The nanobody covers a patch of the chemotaxis protein CheW made mostly of β-strands, where exposed backbone and hydrophobic side chains lie beside a histidine and a loop arginine. All structures and binding effects described here come from computation, and none has been measured.

The target sequence is: MRKICTFKVNETSFGIDVLKVLGVLFQTDVVRVPHANKSIQGVILHRGQILTVVDLRKKFEMPDRAPDQKPLHTIVKTKRGLVSFLVDEVGEIQDIQQNTRMEISKQVMGIDSFFVSHSYKINGVLLSIIDAEKIIDMKSELSM

The starting nanobody, which is the first baseline, is: EVQLVESGGGLVQAGGSLRLSCVASGITDDGVIMAWYRQPPGNERDWVATILLTNTSYADSVKGRFTVSRDNAKNTLYLQMNSLEPEDTATYYCWDRFDDIWGQGTLVTVSS

A model of the two together, with the target as the first chain:
């Protein structure tokens, strides 16, 4: 039994192992840092630590959020340190049972399956568990 | 640095209620995950409840009896414990996941 922190990016539901989530921040000022990678929005300072901000809409090649829409910062622990994933909504913490696991094609998922470790169908809703380490892997960003 | 201080423990009869408090100092940030754990005498520390913003989750053994809540203006985490059982006897700790900081704990004893 795994506990999953759920969230939405452009109406699509995703999850992360709650053990990797440290918190969620509202409306934190991002300090822009010039970077070739469009998904990197800059950095935030939180409790004395500098966290890189990755916009999951851009990472997943989704439309930009509306100008008046305020994203949330999901703070995630990775092997390379703490990062912030910008998401549109944070949902409930859910218990996931292995028997709801399924394999889902890229066409149904709507994003590159490289970023997804597992998928589940729960009450008719697809929940894709993202692989935080692959999200921050710069090799995928340099593919041409 | 975050410091956490629990209070509200004590002796209570089975079926009774207690409310524990955990006051956080040195931080005003309300977005981090906090949790309650408990350590029964002679046993390991067990997870009780977690709060992230308004989302809560509970160990099966306490669902429906315990409620975790947060007052961000007071930087205080609460654990309302109802229908207490002798098996709830433990030292209760609050935990800040971001800094991995624990309080010193507050003892709850439930007599039969």
């Amino acid at each position: 039994m795994r506990k999953i922190c759920t969230f939405k990016v452009n109406e699509t539901s995703f999850g992360i192992d709650v053990l990797k989530v440290l918190g969620v921040l509202f409306q934190t000022d991002v300090v822009r840092v010039p970077h070739a990678n469009k998904s990197i929005q800059g950095v935030i300072l939180h409790r004395g630590q500098i966290l890189t901000v990755v916009d999951l809409r851009k990472k997943f090649e989704m439309p930009d959020r509306a100008p008046d829409q305020k994203p949330l910062h999901t703070i995630v622990k990775t092997k390379r340190g703490l990062v912030s994933f910008l998401v549109d909504e944070v949902g409930e913490i859910q218990d996931i049972q292995q028997n709801t696991r399924m394999e889902i094609s890229k066409q149904v998922m709507g994003i590159d399956s490289f970023f997804v470790s597992h998928s589940y169908k729960i009450n008719g809703v697809l929940l894709s568990i993202i692989d935080a380490e692959k999200i921050i892997d710069m090799k995928s960003e340099l593919s041409m | 640095e975050v410091q956490l201080v629990e209070s509200g423990g004590g002796l209570v009869q089975a079926g009774g209620s207690l409310r524990l408090s955990c006051v956080a100092s040195g931080i005003t940030d309300d977005g981090v995950i906090m949790a309650w754990y408990r350590q029964p005498p002679g046993n390991e520390r067990d997870w009780v409840a977690t709060i992230l913003l308004t989302n809560t989750s509970y160990a099966d053994s306490v669902k429906g009896r315990f409620t975790v809540s947060r007052d961000n203006a007071k930087n205080t985490l609460y654990l309302q414990m109802n229908s207490l059982e002798p098996e709830d006897t433990a030292t209760y700790y609050c935990w800040d996941r971001f800094d991995d900081i624990w309080g010193q704990g507050t003892l709850v004893t439930v007599s039969s």

Residues are numbered sequentially along each chain, not by an antibody scheme. At the start, the binder's CDR1 pairs its backbone with target Leu22 and Val24, while CDR2 lies over Gly23, Val24 and Phe26. Both CDR1 and CDR3 meet target His46 and Arg47.

Trial 1 makes the swap Phe98Ile in CDR3, where the phenyl ring sits among target Leu22, His46, Arg47 and Leu82. Predicted binding is sharply reduced. The variant cannot be placed reliably on the target, so its contacts are unknown. A short, β-branched side chain probably cannot fill the space that the ring occupies.

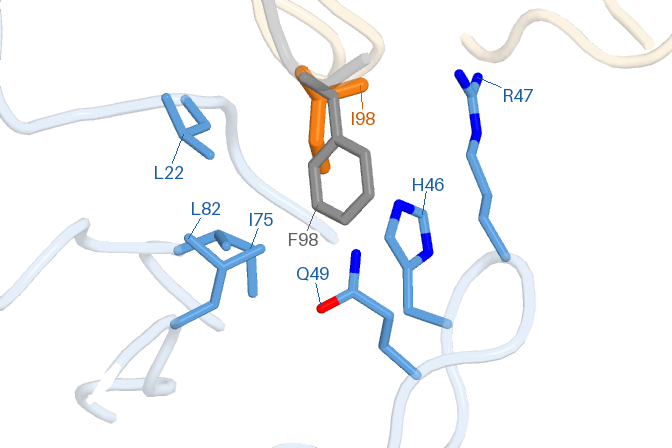
Phe98Ile near target Leu22, His46, Arg47 and Leu82, with the old side chain in gray, the new one in orange and target residues in blue. Only one of the repeated predictions is pictured each time, with dashes for its possible hydrogen bonds; the text follows the consensus of the predictions, so the two can differ.

Trial 2 tests Asp99Lys, at a CDR3 aspartate that forms a salt bridge with target Arg47. The swap is predicted to be severely damaging, and no dependable binding mode emerges. Reversing the charge likely turns an attraction to the arginine into a repulsion.

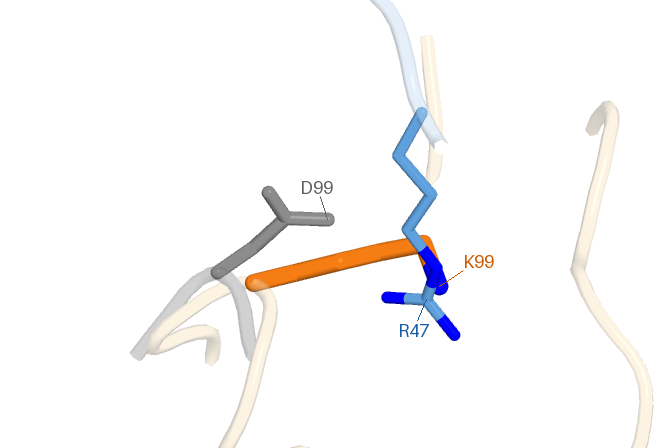
Asp99Lys beside target Arg47, with the variant overlaid on the earlier design's pose.

Trial 3 combines Asp29Tyr and Phe98Leu. In CDR1, Asp29 touches target His46 and pairs its charge with Arg47, while binder Phe98 contacts those two along with Leu22 and Leu82. The variant underperforms in silico. Tyr29 finds no stable partner. Leu98 keeps target Leu22 and His46 but trades Arg47 and Leu82 for Leu25 and Ile75, and binder Ile27 and Val32 also leave Arg47. A looser hold on that arginine may outweigh the contacts gained elsewhere, though the cost cannot be assigned to either swap.

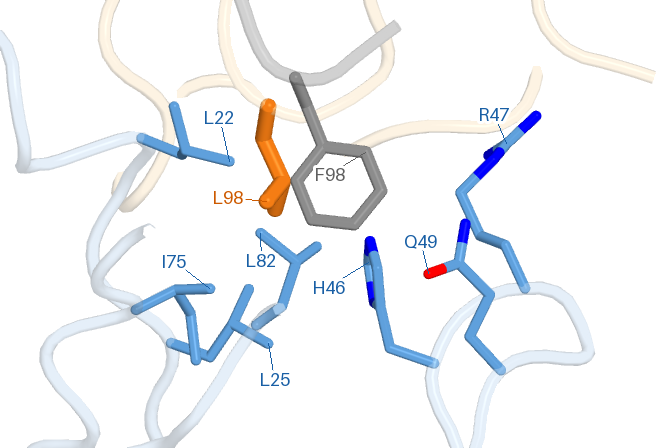
Phe98Leu among target Leu22, Leu25, His46, Arg47, Ile75 and Leu82.

Trial 4 introduces Leu52Asp in CDR2, where the leucine rests on target Gly23 and Val24. This is predicted to diminish binding. The variant's placement is uncertain, but losing the nonpolar cover over this strand is a plausible cause.

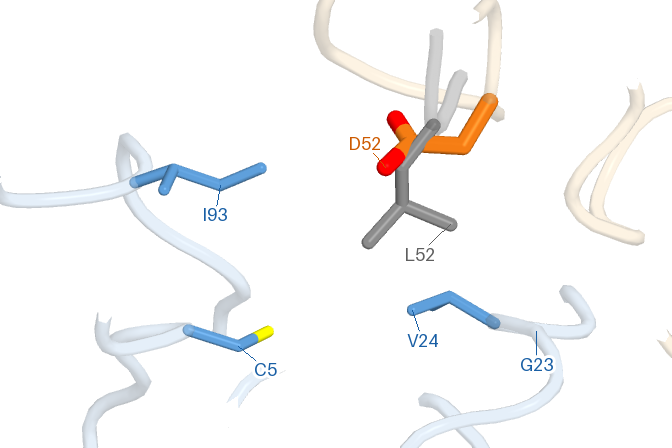
Leu52Asp with target Cys5, Gly23, Val24 and Ile93.

In trial 5, Ile27Val shortens a CDR1 side chain that leans against target Arg47. Predicted binding is essentially unchanged, and the swap is not kept. Valine still reaches the arginine, so the extra carbon of isoleucine seems to add little.

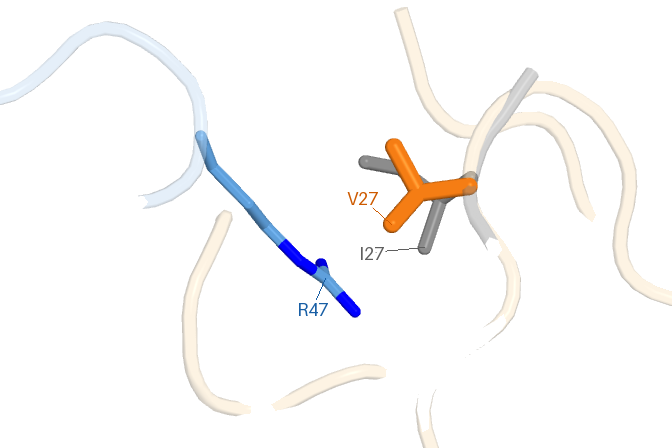
Ile27Val next to target Arg47.

Trial 6, Leu52Gly, removes the side chain that covers target Gly23 and Val24. Predicted binding is reduced, and the complex is too uncertain to read contacts from. Glycine offers no side-chain packing and may also make CDR2 more flexible.

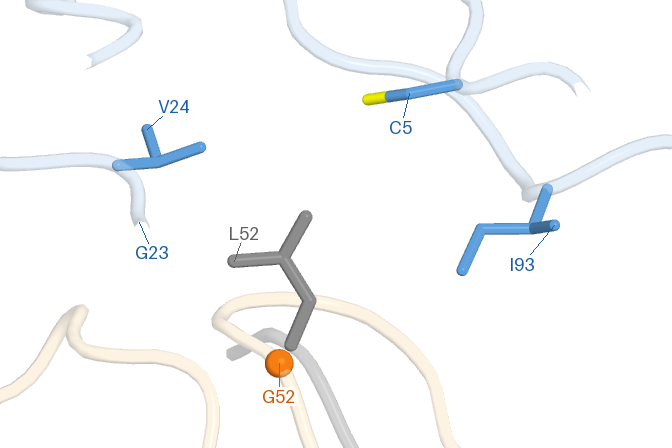
Leu52Gly near target Cys5, Gly23, Val24 and Ile93.

Trial 7 applies Phe98Ser to the ring lodged among target Leu22, His46, Arg47 and Leu82. The variant underperforms by a wide margin in silico and settles into no convincing orientation. Small, polar serine presumably leaves the target's leucines without a hydrophobic partner.

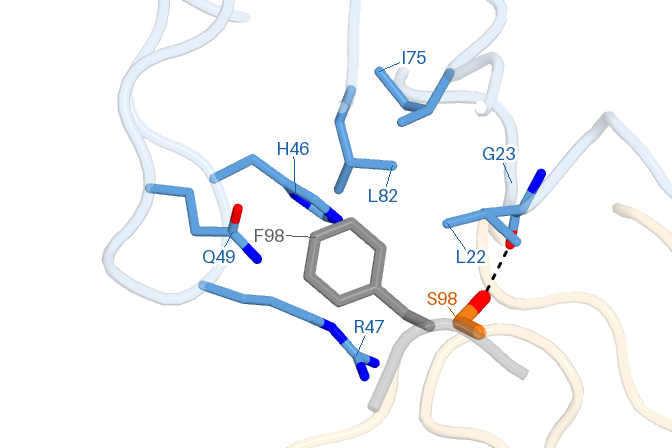
Phe98Ser with target Leu22, His46, Arg47 and Leu82 around it.

Trial 8 is Leu52Ala, which puts a methyl group where the leucine meets target Gly23 and Val24. The swap is predicted to be damaging, again without a trustworthy placement. Since alanine, glycine and aspartate fare alike, the shared cause is probably the loss of leucine's hydrophobic bulk, more than added charge or flexibility. The starting design remains the baseline.

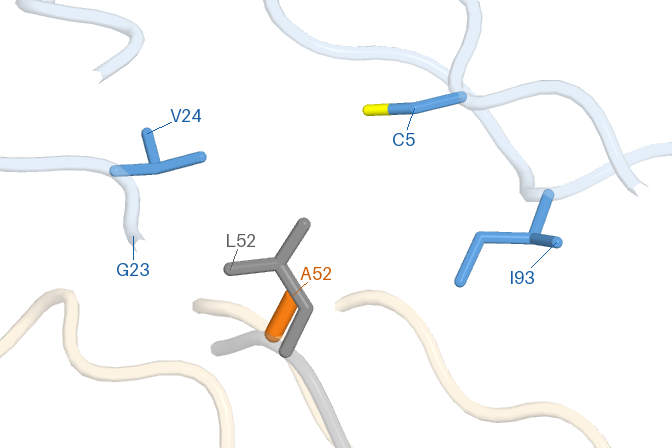
Leu52Ala facing target Cys5, Gly23, Val24 and Ile93.

Trial 9 pairs Ile33Leu in CDR1 with Asn55Ala in CDR2. Ile33 touches target Val21 and Leu22 and shares a backbone hydrogen bond with the latter, while Asn55 hydrogen-bonds to the backbone of target Gly91. The pair is predicted to boost binding, and both swaps enter the baseline. Leu33 keeps the packing and backbone bond with Leu22 but leaves Val21. Ala55 gives up its hydrogen bond and settles against target Glu92 and Ile93, and binder Ser57 now touches Ile93 and hydrogen-bonds to target Lys3. The smaller residue may let CDR2 sit closer to the strand, but neither swap is tested alone.

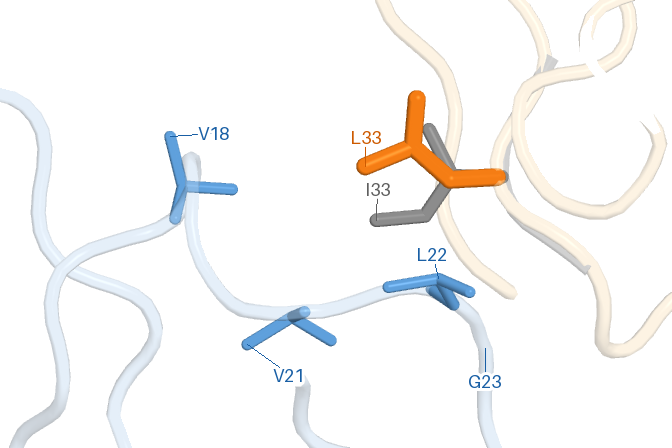
Ile33Leu alongside target Val18, Val21, Leu22 and Gly23.

Trial 10 tries Ser57Leu at the CDR2 serine that bonds to target Lys3 and touches Ile93. The swap is predicted to be tolerated, with no clear gain, so serine stays. Leucine lies against both target residues, and the added nonpolar contact may roughly offset the lost hydrogen bond.

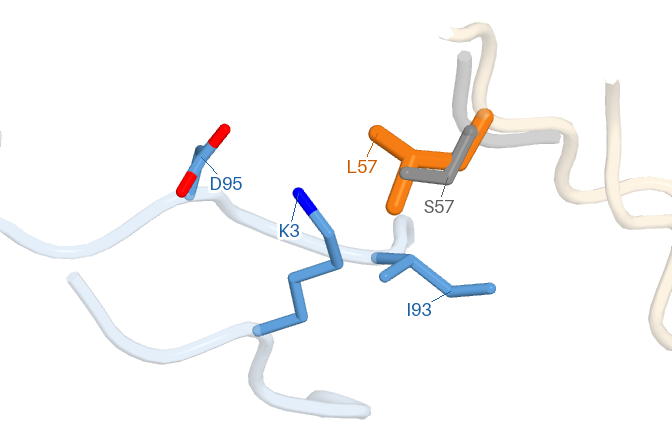
Ser57Leu with target Lys3, Ile93 and Asp95.

In trial 11, Asp96Glu lengthens a CDR3 side chain that is salt-bridged to target Arg47. The variant outperforms the baseline in silico and replaces it. Glutamate keeps the bridge, while binder Leu53 gains contact with target Val90 and binder Val32 moves off Arg47. The longer reach may let the nanobody seat itself more comfortably, although the contacts give no clear explanation.

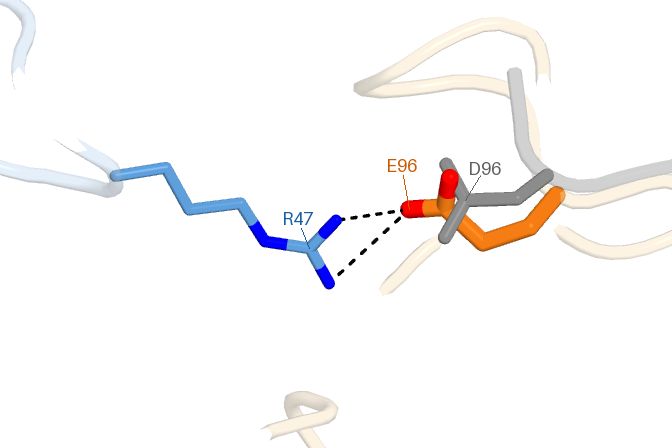
Asp96Glu beside target Arg47.

Trial 12 makes the swap Gly31Leu in CDR1, where the glycine pairs backbone to backbone with target Val24. Predicted binding is greatly reduced. The hydrogen bond survives and the leucine adds contact with target Phe26, so the contacts do not account for the drop. The loop may need a conformation, or a close fit, that suits glycine better.

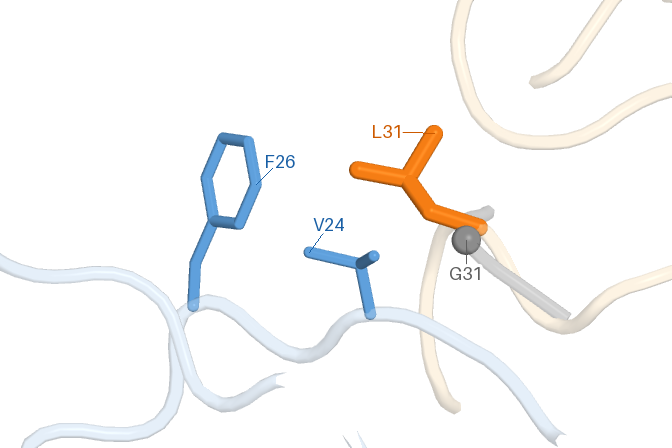
Gly31Leu near target Val24 and Phe26.

Trial 13 tests Val32Tyr at a CDR1 valine that now only grazes target Leu22, Gly23 and Arg47. The swap is predicted to be advantageous and joins the baseline. Tyrosine lies against target His46 and hydrogen-bonds to both His46 and Arg47, and binder Ile27 regains contact with the arginine. Meanwhile, binder Asp29 and Glu96 lose their salt bridges to Arg47, and Asp29 loses a hydrogen bond to His46. Filling this space with a ring that can also hydrogen-bond appears to be worth more than those interactions.

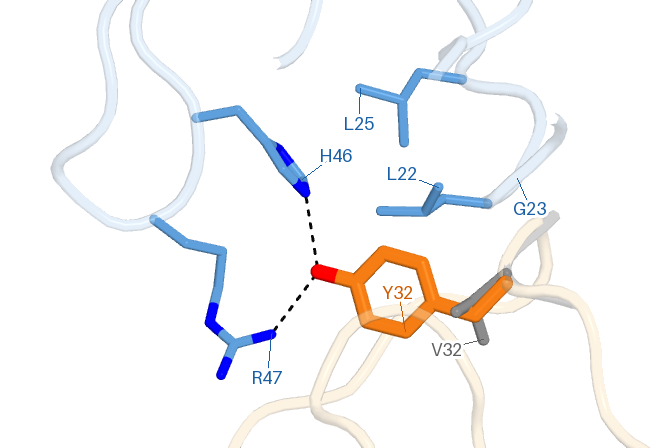
Val32Tyr among target Leu22, Gly23, Leu25, His46 and Arg47.

Trial 14 combines Tyr32Ile with Thr56Trp. Tyr32 hydrogen-bonds to target His46 and Arg47, whereas Thr56 in CDR2 only brushes target Glu92 and Ile93. Together the swaps are predicted to diminish binding steeply. Ile32 still touches His46 but makes neither hydrogen bond, and Trp56 scarcely reaches Ile93. The salt bridge from binder Glu96 to Arg47 returns. The missing tyrosine bonds probably contribute, but the bulky tryptophan could carry a cost of its own.

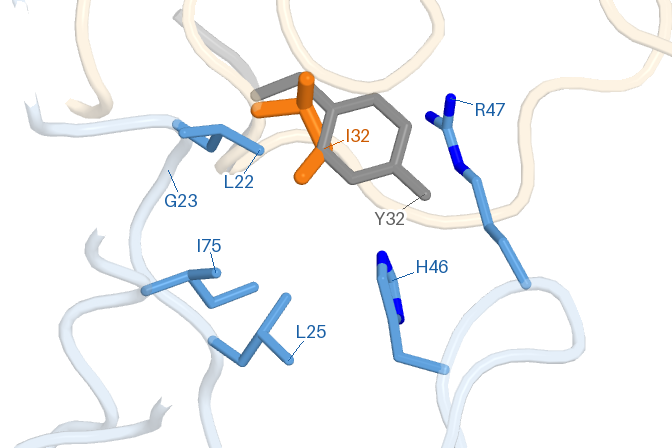
Tyr32Ile with target Leu22, Leu25, His46, Arg47 and Ile75.

Trial 15 brings together Ser57Arg and Phe98Tyr. In the baseline, Ser57 touches target Ile93, and Phe98 sits among target Leu22, His46, Arg47 and Leu82. The variant strongly underperforms in silico. Both positions keep their partners, with Arg57 adding a salt bridge to target Asp95 and Tyr98 a hydrogen bond to target Gln49, while binder Arg97 loses its bond to the backbone of target Val18. These contacts do not explain so large a drop. Burying a hydroxyl or accommodating an arginine may be costly, and the trial cannot separate the two.

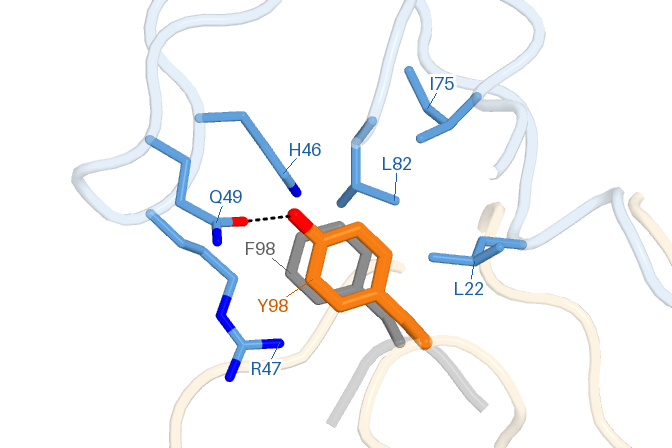
Phe98Tyr among target Leu22, His46, Arg47, Gln49 and Leu82.

The best design overall is the one from trial 13, carrying Val32Tyr, Ile33Leu, Asn55Ala and Asp96Glu. Its predicted binding is greatly improved over the start, and its interface is modelled with confidence.

Its sequence is: EVQLVESGGGLVQAGGSLRLSCVASGITDDGYLMAWYRQPPGNERDWVATILLTATSYADSVKGRFTVSRDNAKNTLYLQMNSLEPEDTATYYCWERFDDIWGQGTLVTVSS

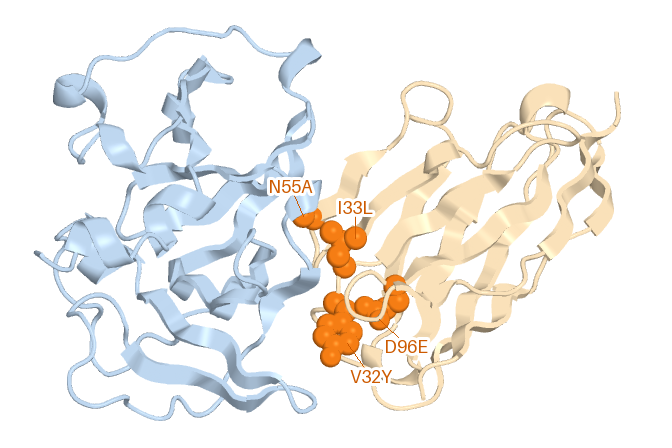
The whole final complex, with the target in pale blue, the binder in pale orange and the side chains that differ from the start as orange spheres.

The predictions favor a binder that pairs its backbone with the target strand at Leu22 and Val24 and closely surrounds target His46 and Arg47. In CDR1, that means glycine at position 31 and, at 32, a tyrosine that can both pack and hydrogen-bond. In CDR3, it means phenylalanine at 98, an acidic residue at 99 facing the arginine, and glutamate in preference to aspartate at 96, with binder Arg97 bonding to the target backbone. CDR2 does best with leucine's hydrophobic bulk at 52, and Ala55 is favored in combination with Leu33. Binder positions 27 and 57 allow some freedom, accepting valine and leucine respectively.

The predictions argue against small or charged residues at binder position 52, a positive charge at 99, a bulky side chain at 31 and loss of the ring at 98. They also give no reason to collect contacts for their own sake, since a variant can gain packing, a hydrogen bond or a salt bridge and still be predicted to bind much less well.